Client: The target is a carboxypeptidase from Actinomycetes.

Target sequence: MATQTYTVNAWTPKGFYQPIDMGGVLNTVKAGSTVPAKFELFAGATELTDTSVVSMGVRPIQCSLLAVQDSIDITATGNTSLRYDSTGGQYIYNWKTPNMPGSCFQLTMTAADGSHIDANFKLK

Starting minibinder: GDSEEDDEFIRGWASNLRRYGSLVPRSIYSRLNRLLRRIQTAGRYSRRELLDLENASIRFVAAVLAA

Predicted structure:
């Protein structure tokens, strides 16, 4: 009797692309402005394009420590501003930032497999 | 610390409190407001007070986002 087991590779997010800086730095943007966050998502060699497998969210963070408060959950932003741009070959999420100068946020893309990417922002 | 940077920070958060205060639970509003008023009256603050203010501001922002 032959039994065949399949292993599903974790998906691989790519992004957020420039001009967003990754790696824990604060991206300074004007409060109330819209930030276009661009990224790609791959299942092995196959690029995913379905928006239903992506969830965008934000959470406030301390500007001085860049720390995520354990008691503050990510607030999902909804996916109405998320699309897959077939011309550019990437997802685009247009994040409308609140008009709260001096506040800091972490923007997170979470894929349905649990993989994620984050970027940090300070509103000016 | 430098009072110019501190004054600008305090005024900025006082403005955020005025703009969005009606959107948040009263306890969250009151905590941030009390800390801001205490620092404004004293004219100075400790490192602990700054951390308390940052924590209160994060909870305020989270409440605004949830509204």
């Amino acid at each position: 009797m032959a039994t065949q087991t399949y292993t599903v590779n974790a998906w691989t997010p790519k992004g957020f692309y420039q001009p967003i800086d990754m790696g824990g730095v604060l991206n300074t943007v004007k409060a109330g402005s819209t930030v276009p966050a661009k990224f790609e998502l791959f299942a092995g060699a196959t690029e995913l394009t379905d928006t239903s497998v992506v969830s965008m969210g934000v959470r406030p963070i301390q500007c001085s420590l860049l720390a995520v408060q354990d008691s503050i959950d990510i607030t999902a932003t909804g996916n109405t501003s998320l699309r897959y741009d077939s011309t550019g070959g990437q997802y685009i999420y247009n994040w409308k930032t609140p008009n709260m100068p001096g506040s800091c946020f972490q923007l997170t893309m979470t894929a349905a497999d649990g993989s994620h990417i984050d970027a940090n922002f300070k509103l000016k | 610390g430098d009072s110019e940077e501190d004054d600008e920070f305090i005024r900025g958060w006082a403005s955020n409190l005025r703009r969005y205060g009606s959107l948040v639970p009263r306890s969250i509003y009151s905590r941030l407001n009390r800390l801001l008023r205490r620092i404004q009256t004293a004219g100075r603050y400790s490192r602990r007070e700054l951390l308390d203010l940052e924590n209160a501001s994060i909870r305020f922002v989270a409440a605004v986002l949830a509204a």

All structures and binding outcomes here are computed predictions, not measurements.

What does Gly12→Glu/Arg19→Glu do in the binder's first helix?

Consultant: It comes out ahead in the prediction and becomes the running best. Gly12 has no stable contact, whereas Glu12 reaches the target's Pro101. Position 19 gives up its hydrogen bond to the backbone of target Asn99. The new packing may outweigh that loss, but neither swap is tested alone.

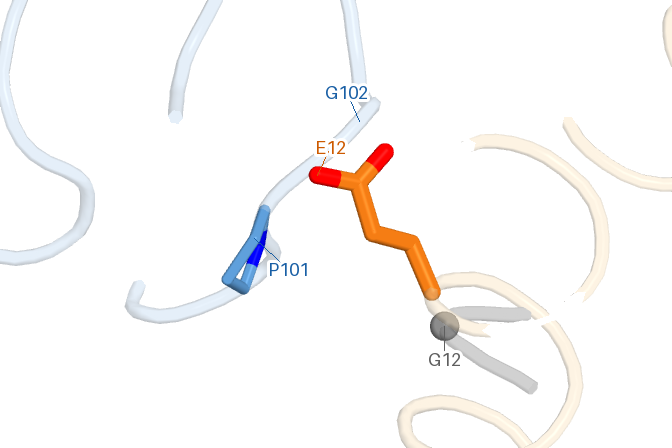
Gly12→Glu beside target Pro101 and Gly102, with the old side chain gray, the new one orange and target residues blue. Each close-up shows one of several predicted models, with close polar atoms joined by dashes; the text goes by what most predictions agree on, which may be fewer bonds.

Client: How about Asn55→Arg/Val61→Glu in the third helix?

Consultant: That ranks far worse. In the running best, Asn55 hydrogen-bonds to target Gln62, and Val61 nestles among target Pro60, Met100 and Phe105. The variant cannot be placed reliably, so its contacts are unknown, though burying a charge in that hydrophobic patch is probably costly.

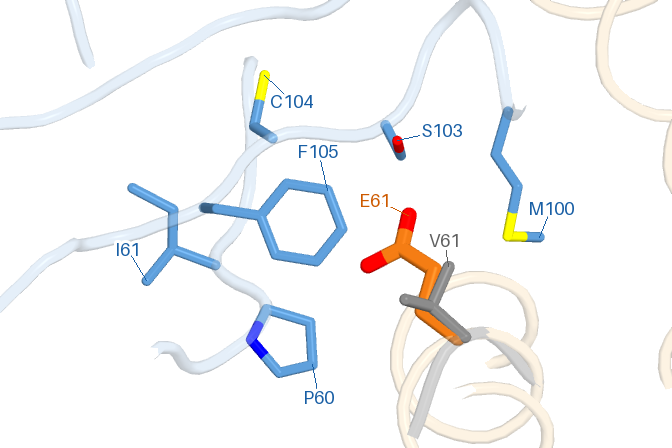
Val61→Glu, overlaid on the earlier pose, near target Pro60, Met100 and Phe105.

Client: And Glu12→Leu/Glu54→Gln?

Consultant: It comes out behind. Leu12 still rests on target Pro101. In the third helix, Glu54 hydrogen-bonds to both backbone and side chain of target Ser64, while Gln54 only grazes Ser64 and Gln62. This target loop may prefer a carboxylate, a stronger acceptor than an amide, though Leu12 could also contribute to the drop.

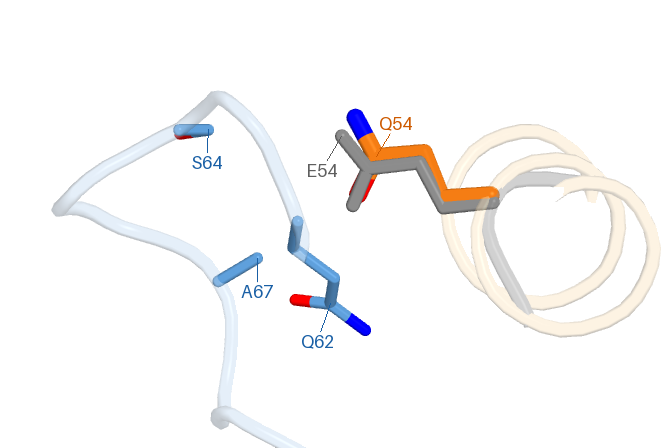
Glu54→Gln near target Gln62 and Ser64, with the old binder overlaid on the new pose.

Client: What happens with Asn16→Thr/Ala62→Ile?

Consultant: The pair is predicted to impair binding greatly. In the first helix, Thr16 keeps asparagine's contact with target Met100 and its bond to the Pro101 backbone. In the third, Ile62 leans on target Pro60 and Ile74, where alanine only brushes Pro60. These contacts do not explain the drop.

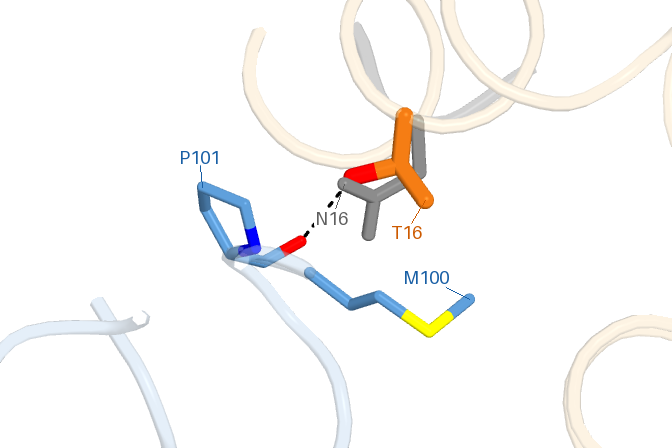
Asn16→Thr near target Met100 and Pro101, with the old binder overlaid on the new pose.

Client: What about Glu19→Arg/Glu54→Asp?

Consultant: This trial ranks better, and both swaps carry forward. The restored Arg19 lightly touches target Asn99, whereas Glu19 has no lasting partner. Asp54 keeps the bonds to target Ser64, adds one to the Cys63 backbone, and fits against Gln62 and Cys63. Binder Trp13 also gains a bond to the backbone of target Gly102. The shorter acid plausibly suits the loop around Ser64, though Arg19 may share the credit.

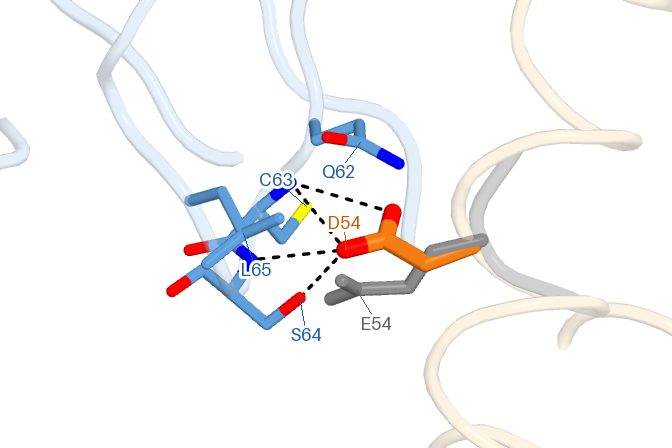
Glu54→Asp near target Gln62, Cys63 and Ser64, with the old binder overlaid on the new pose.

Client: How does Leu51→Asn/Val61→His fare in the third helix?

Consultant: It falls far behind. Binder Leu51 contacts the target's Leu65, but Asn51 merely skims target Gln62. His61 keeps valine's partners and adds target Ser103, while binder Ile58 loses target Pro60. A larger, polar ring may fit this hydrophobic patch poorly, and the contact lost at 51 may matter too.

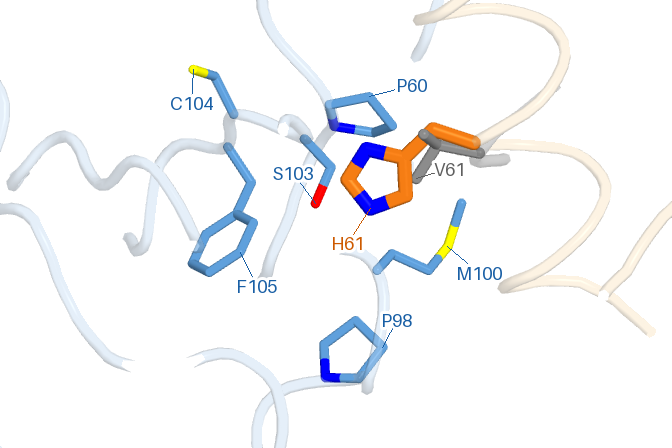
Val61→His among target Pro60, Met100, Ser103 and Phe105.

Client: And Asn16→Glu/Leu51→Tyr?

Consultant: It ranks far worse, with no dependable binding arrangement. Beforehand, Leu51 meets target Leu65, and Asn16 touches target Met100 and bonds to the Pro101 backbone. Proline's backbone can only accept a hydrogen bond, and a charged glutamate side chain cannot donate one. That is a possible cause, as is tyrosine's bulk.

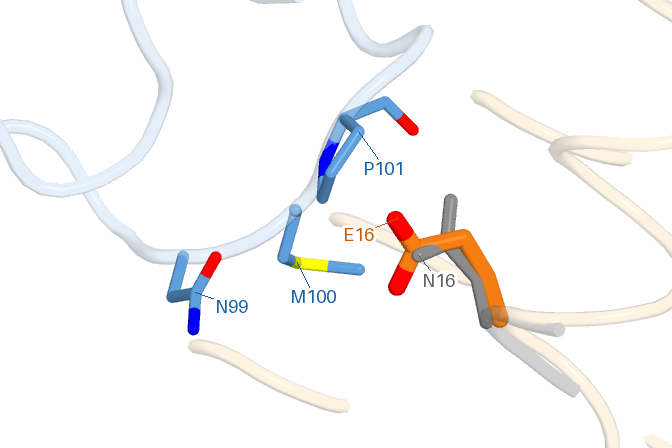
Asn16→Glu beside target Asn99, Met100 and Pro101.

Client: What comes of Glu12→Thr/Arg59→Ala?

Consultant: It is predicted to be very harmful. Thr12 keeps target Pro101 but loses Gly102, and Ala59, in the third helix, lacks arginine's contact with target Ile72. Binder Trp13 also loses its hold on target Met100 and its bond to the Gly102 backbone. Shortening both side chains may loosen both contacting helices.

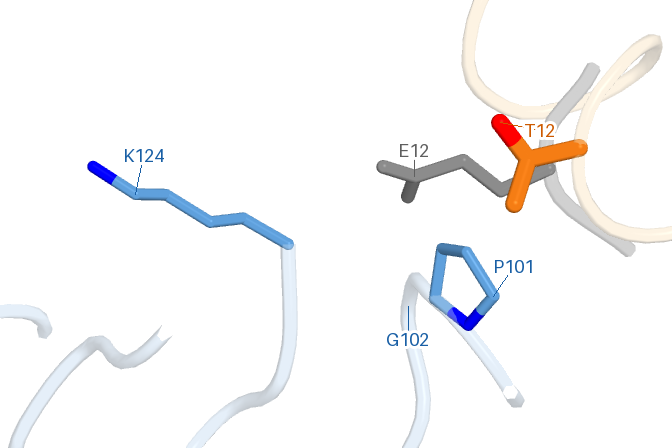
Glu12→Thr near target Pro101, Gly102 and Lys124.

Client: What about Leu35→Ala in the second helix?

Consultant: It is predicted to be harmless but no help, so the running best stands. Neither side chain contacts the target consistently, which probably explains the tolerance.

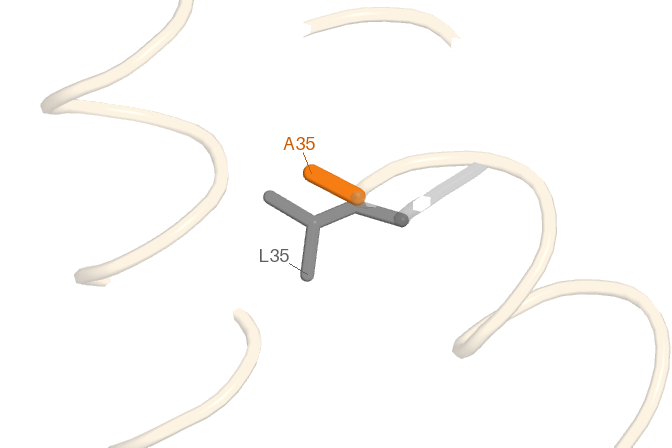
Leu35→Ala, with no target residue near enough to draw.

Client: What does Glu12→Gly/Leu65→Phe do?

Consultant: It comes out far behind. Gly12 loses target Gly102 and scarcely reaches Pro101. Near the end of the third helix, binder Phe65 keeps leucine's contacts with target Pro98 and Phe105 but loses Ile74. Glycine may also destabilize the first helix, though either swap could be responsible.

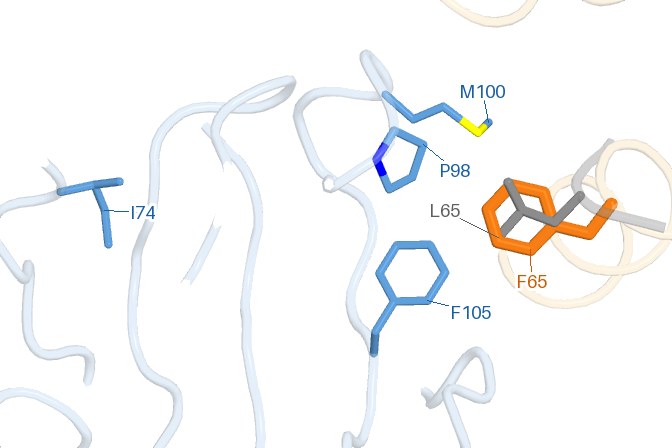
Binder Leu65→Phe near target Ile74, Pro98 and Phe105.

Client: And Ser57→Ala in the third helix?

Consultant: That ranks worse, so serine stays. Neither residue has a lasting contact with the target, and the interface offers no explanation.

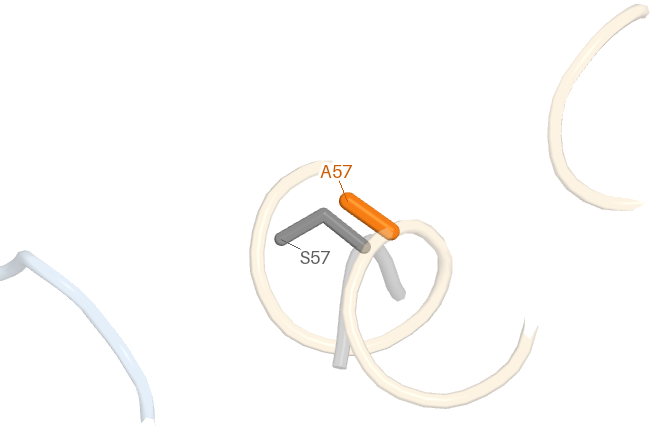
Ser57→Ala, with no target residue near enough to draw.

Client: How does Ile58→Val do, one position along?

Consultant: It is predicted to improve binding and becomes the running best. Valine covers the same target residues, Pro60, Ile61 and Gln62, and binder Phe9 now reaches target Gly102. A slightly smaller hydrophobic side chain may let the binder settle more snugly.

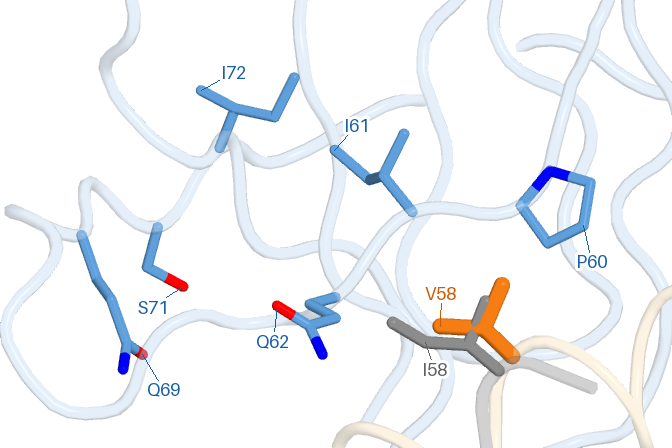
Ile58→Val against target Pro60, Ile61 and Gln62.

Client: And Val58→Asp?

Consultant: That ranks far worse. Asp58 trades packing against target Ile61 for a bond to its backbone, while binder Phe9 and Leu65 lose target Gly102 and Pro98, respectively. The new bond probably cannot repay the cost of stripping water from a charge.

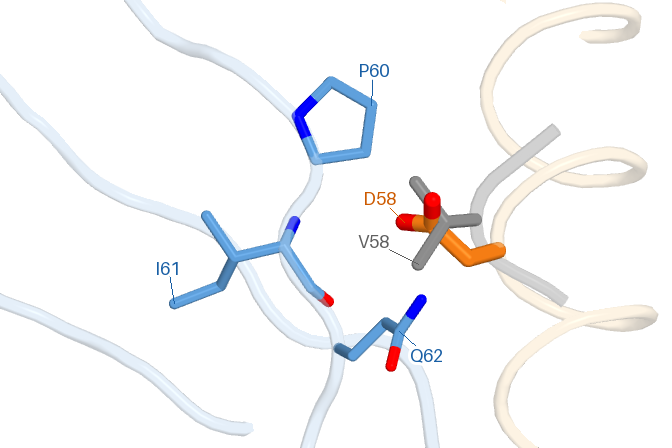
Val58→Asp against target Pro60, Ile61 and Gln62.

Client: What about Glu12→Ala/Asp52→Glu?

Consultant: It ranks about level and is not kept. Ala12 holds target Pro101 but loses Gly102, and neither acid at 52, in the third helix, engages the target. Position 12 apparently need not be charged.

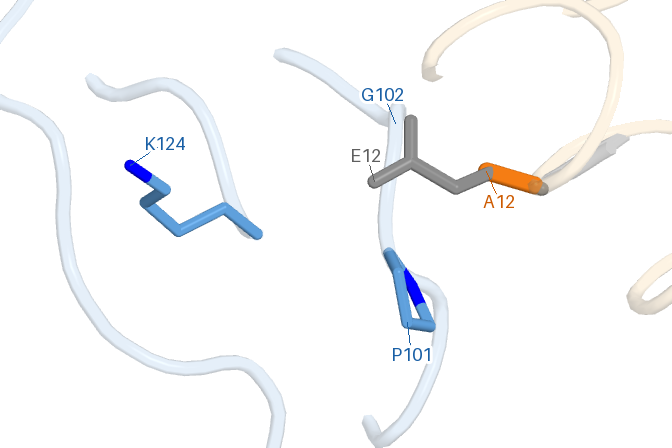
Glu12→Ala near target Pro101, Gly102 and Lys124.

Client: How does Phe9→Trp/Asn16→Ala, in the first helix, compare?

Consultant: It is predicted to impair binding severely. Trp9 keeps contact with target Gly102 and adds a bond to its backbone, but Ala16 loses target Met100 and Pro101. Binder Trp13 also loses its Met100 contact and Gly102 bond, suggesting a poorer modelled fit to this part of the target.

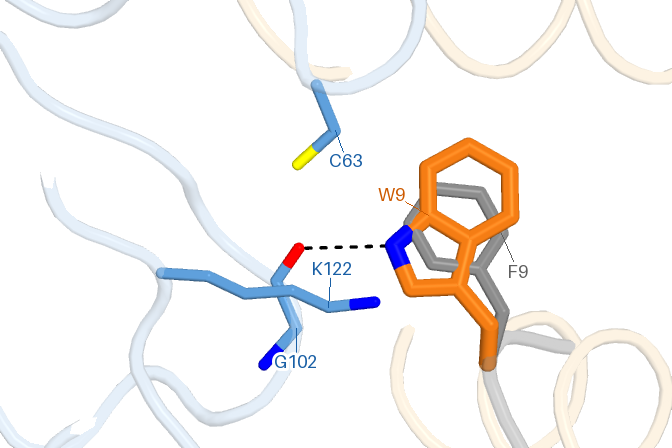
Phe9→Trp near target Cys63, Gly102 and Lys122.

Client: And Glu12→Ser/Tyr20→Val?

Consultant: The pair comes out behind. Ser12 retains target Pro101 but not Gly102. Further along the first helix, Tyr20 lies across target Asn99 and Met100 and bonds to the Asn99 backbone, whereas Val20 only brushes Met100. Tyrosine's reach and hydroxyl are probably missed.

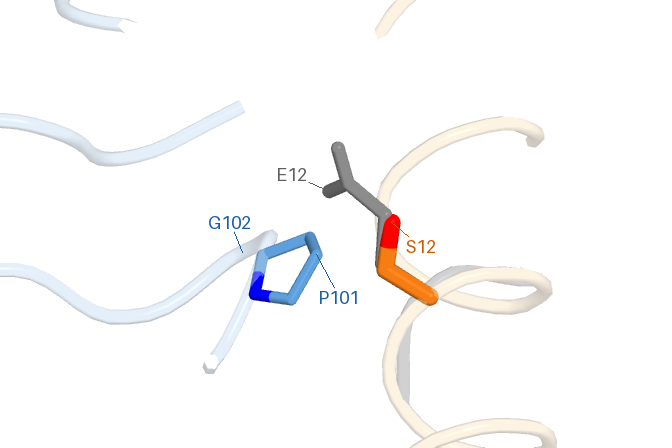
Glu12→Ser near target Pro101 and Gly102, with the old binder overlaid on the new pose.

Client: What does Leu51→Phe do?

Consultant: It ranks about the same, so leucine stays. Leu51 has no persistent contact in the running best, and Phe51 just grazes target Gln62, apparently too little to matter.

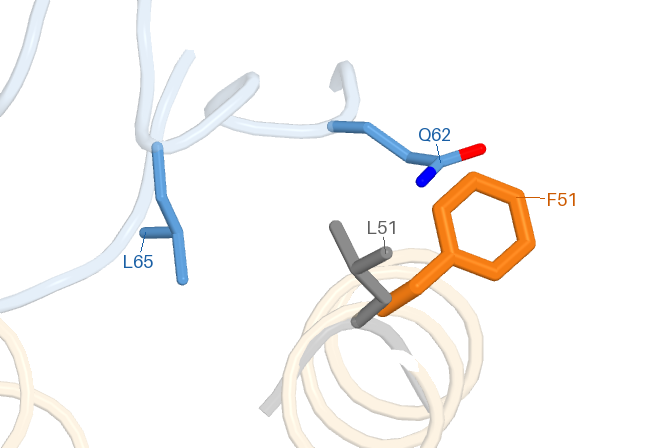
Leu51→Phe near target Gln62 and Leu65.

Client: Which design is best overall?

Consultant: The one carrying Gly12→Glu/Glu54→Asp/Ile58→Val, which ranks far better than the start and has a confidently predicted interface.

Final sequence: GDSEEDDEFIREWASNLRRYGSLVPRSIYSRLNRLLRRIQTAGRYSRRELLDLDNASVRFVAAVLAA

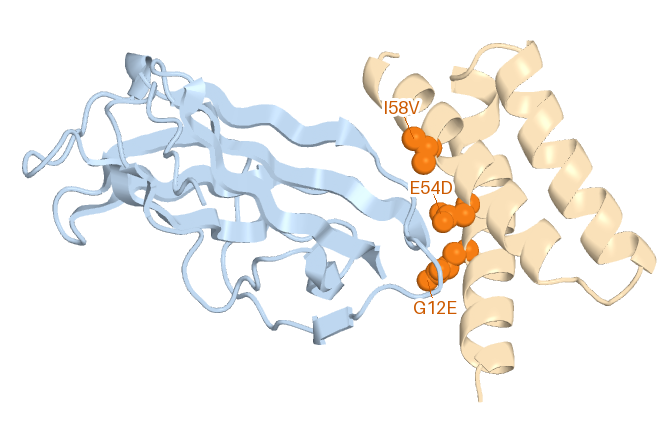
The final complex, with the target pale blue, the binder pale orange and side chains that differ from the start as orange spheres.

Client: What does this target want from a binder?

Consultant: The predictions favor a hydrophobic third-helix face: compact Val58 and Val61 around target Pro60, binder Phe60 and Val64 on target Met100, and binder Leu65 on target Pro98 and Phe105. Beside it, they favor a short acid at 54, bonding to the backbone of target Cys63 and Ser64.

In the first helix, they favor aromatic Phe9, Trp13 and Tyr20, a hydrogen-bonding Asn16, and a side chain at 12 that reaches target Pro101, together covering the target from Asn99 to Ser103. They argue against charged or polar residues at 58 and 61, and against trimming Asn16, Tyr20 or Arg59, although most of those warnings rest on paired swaps.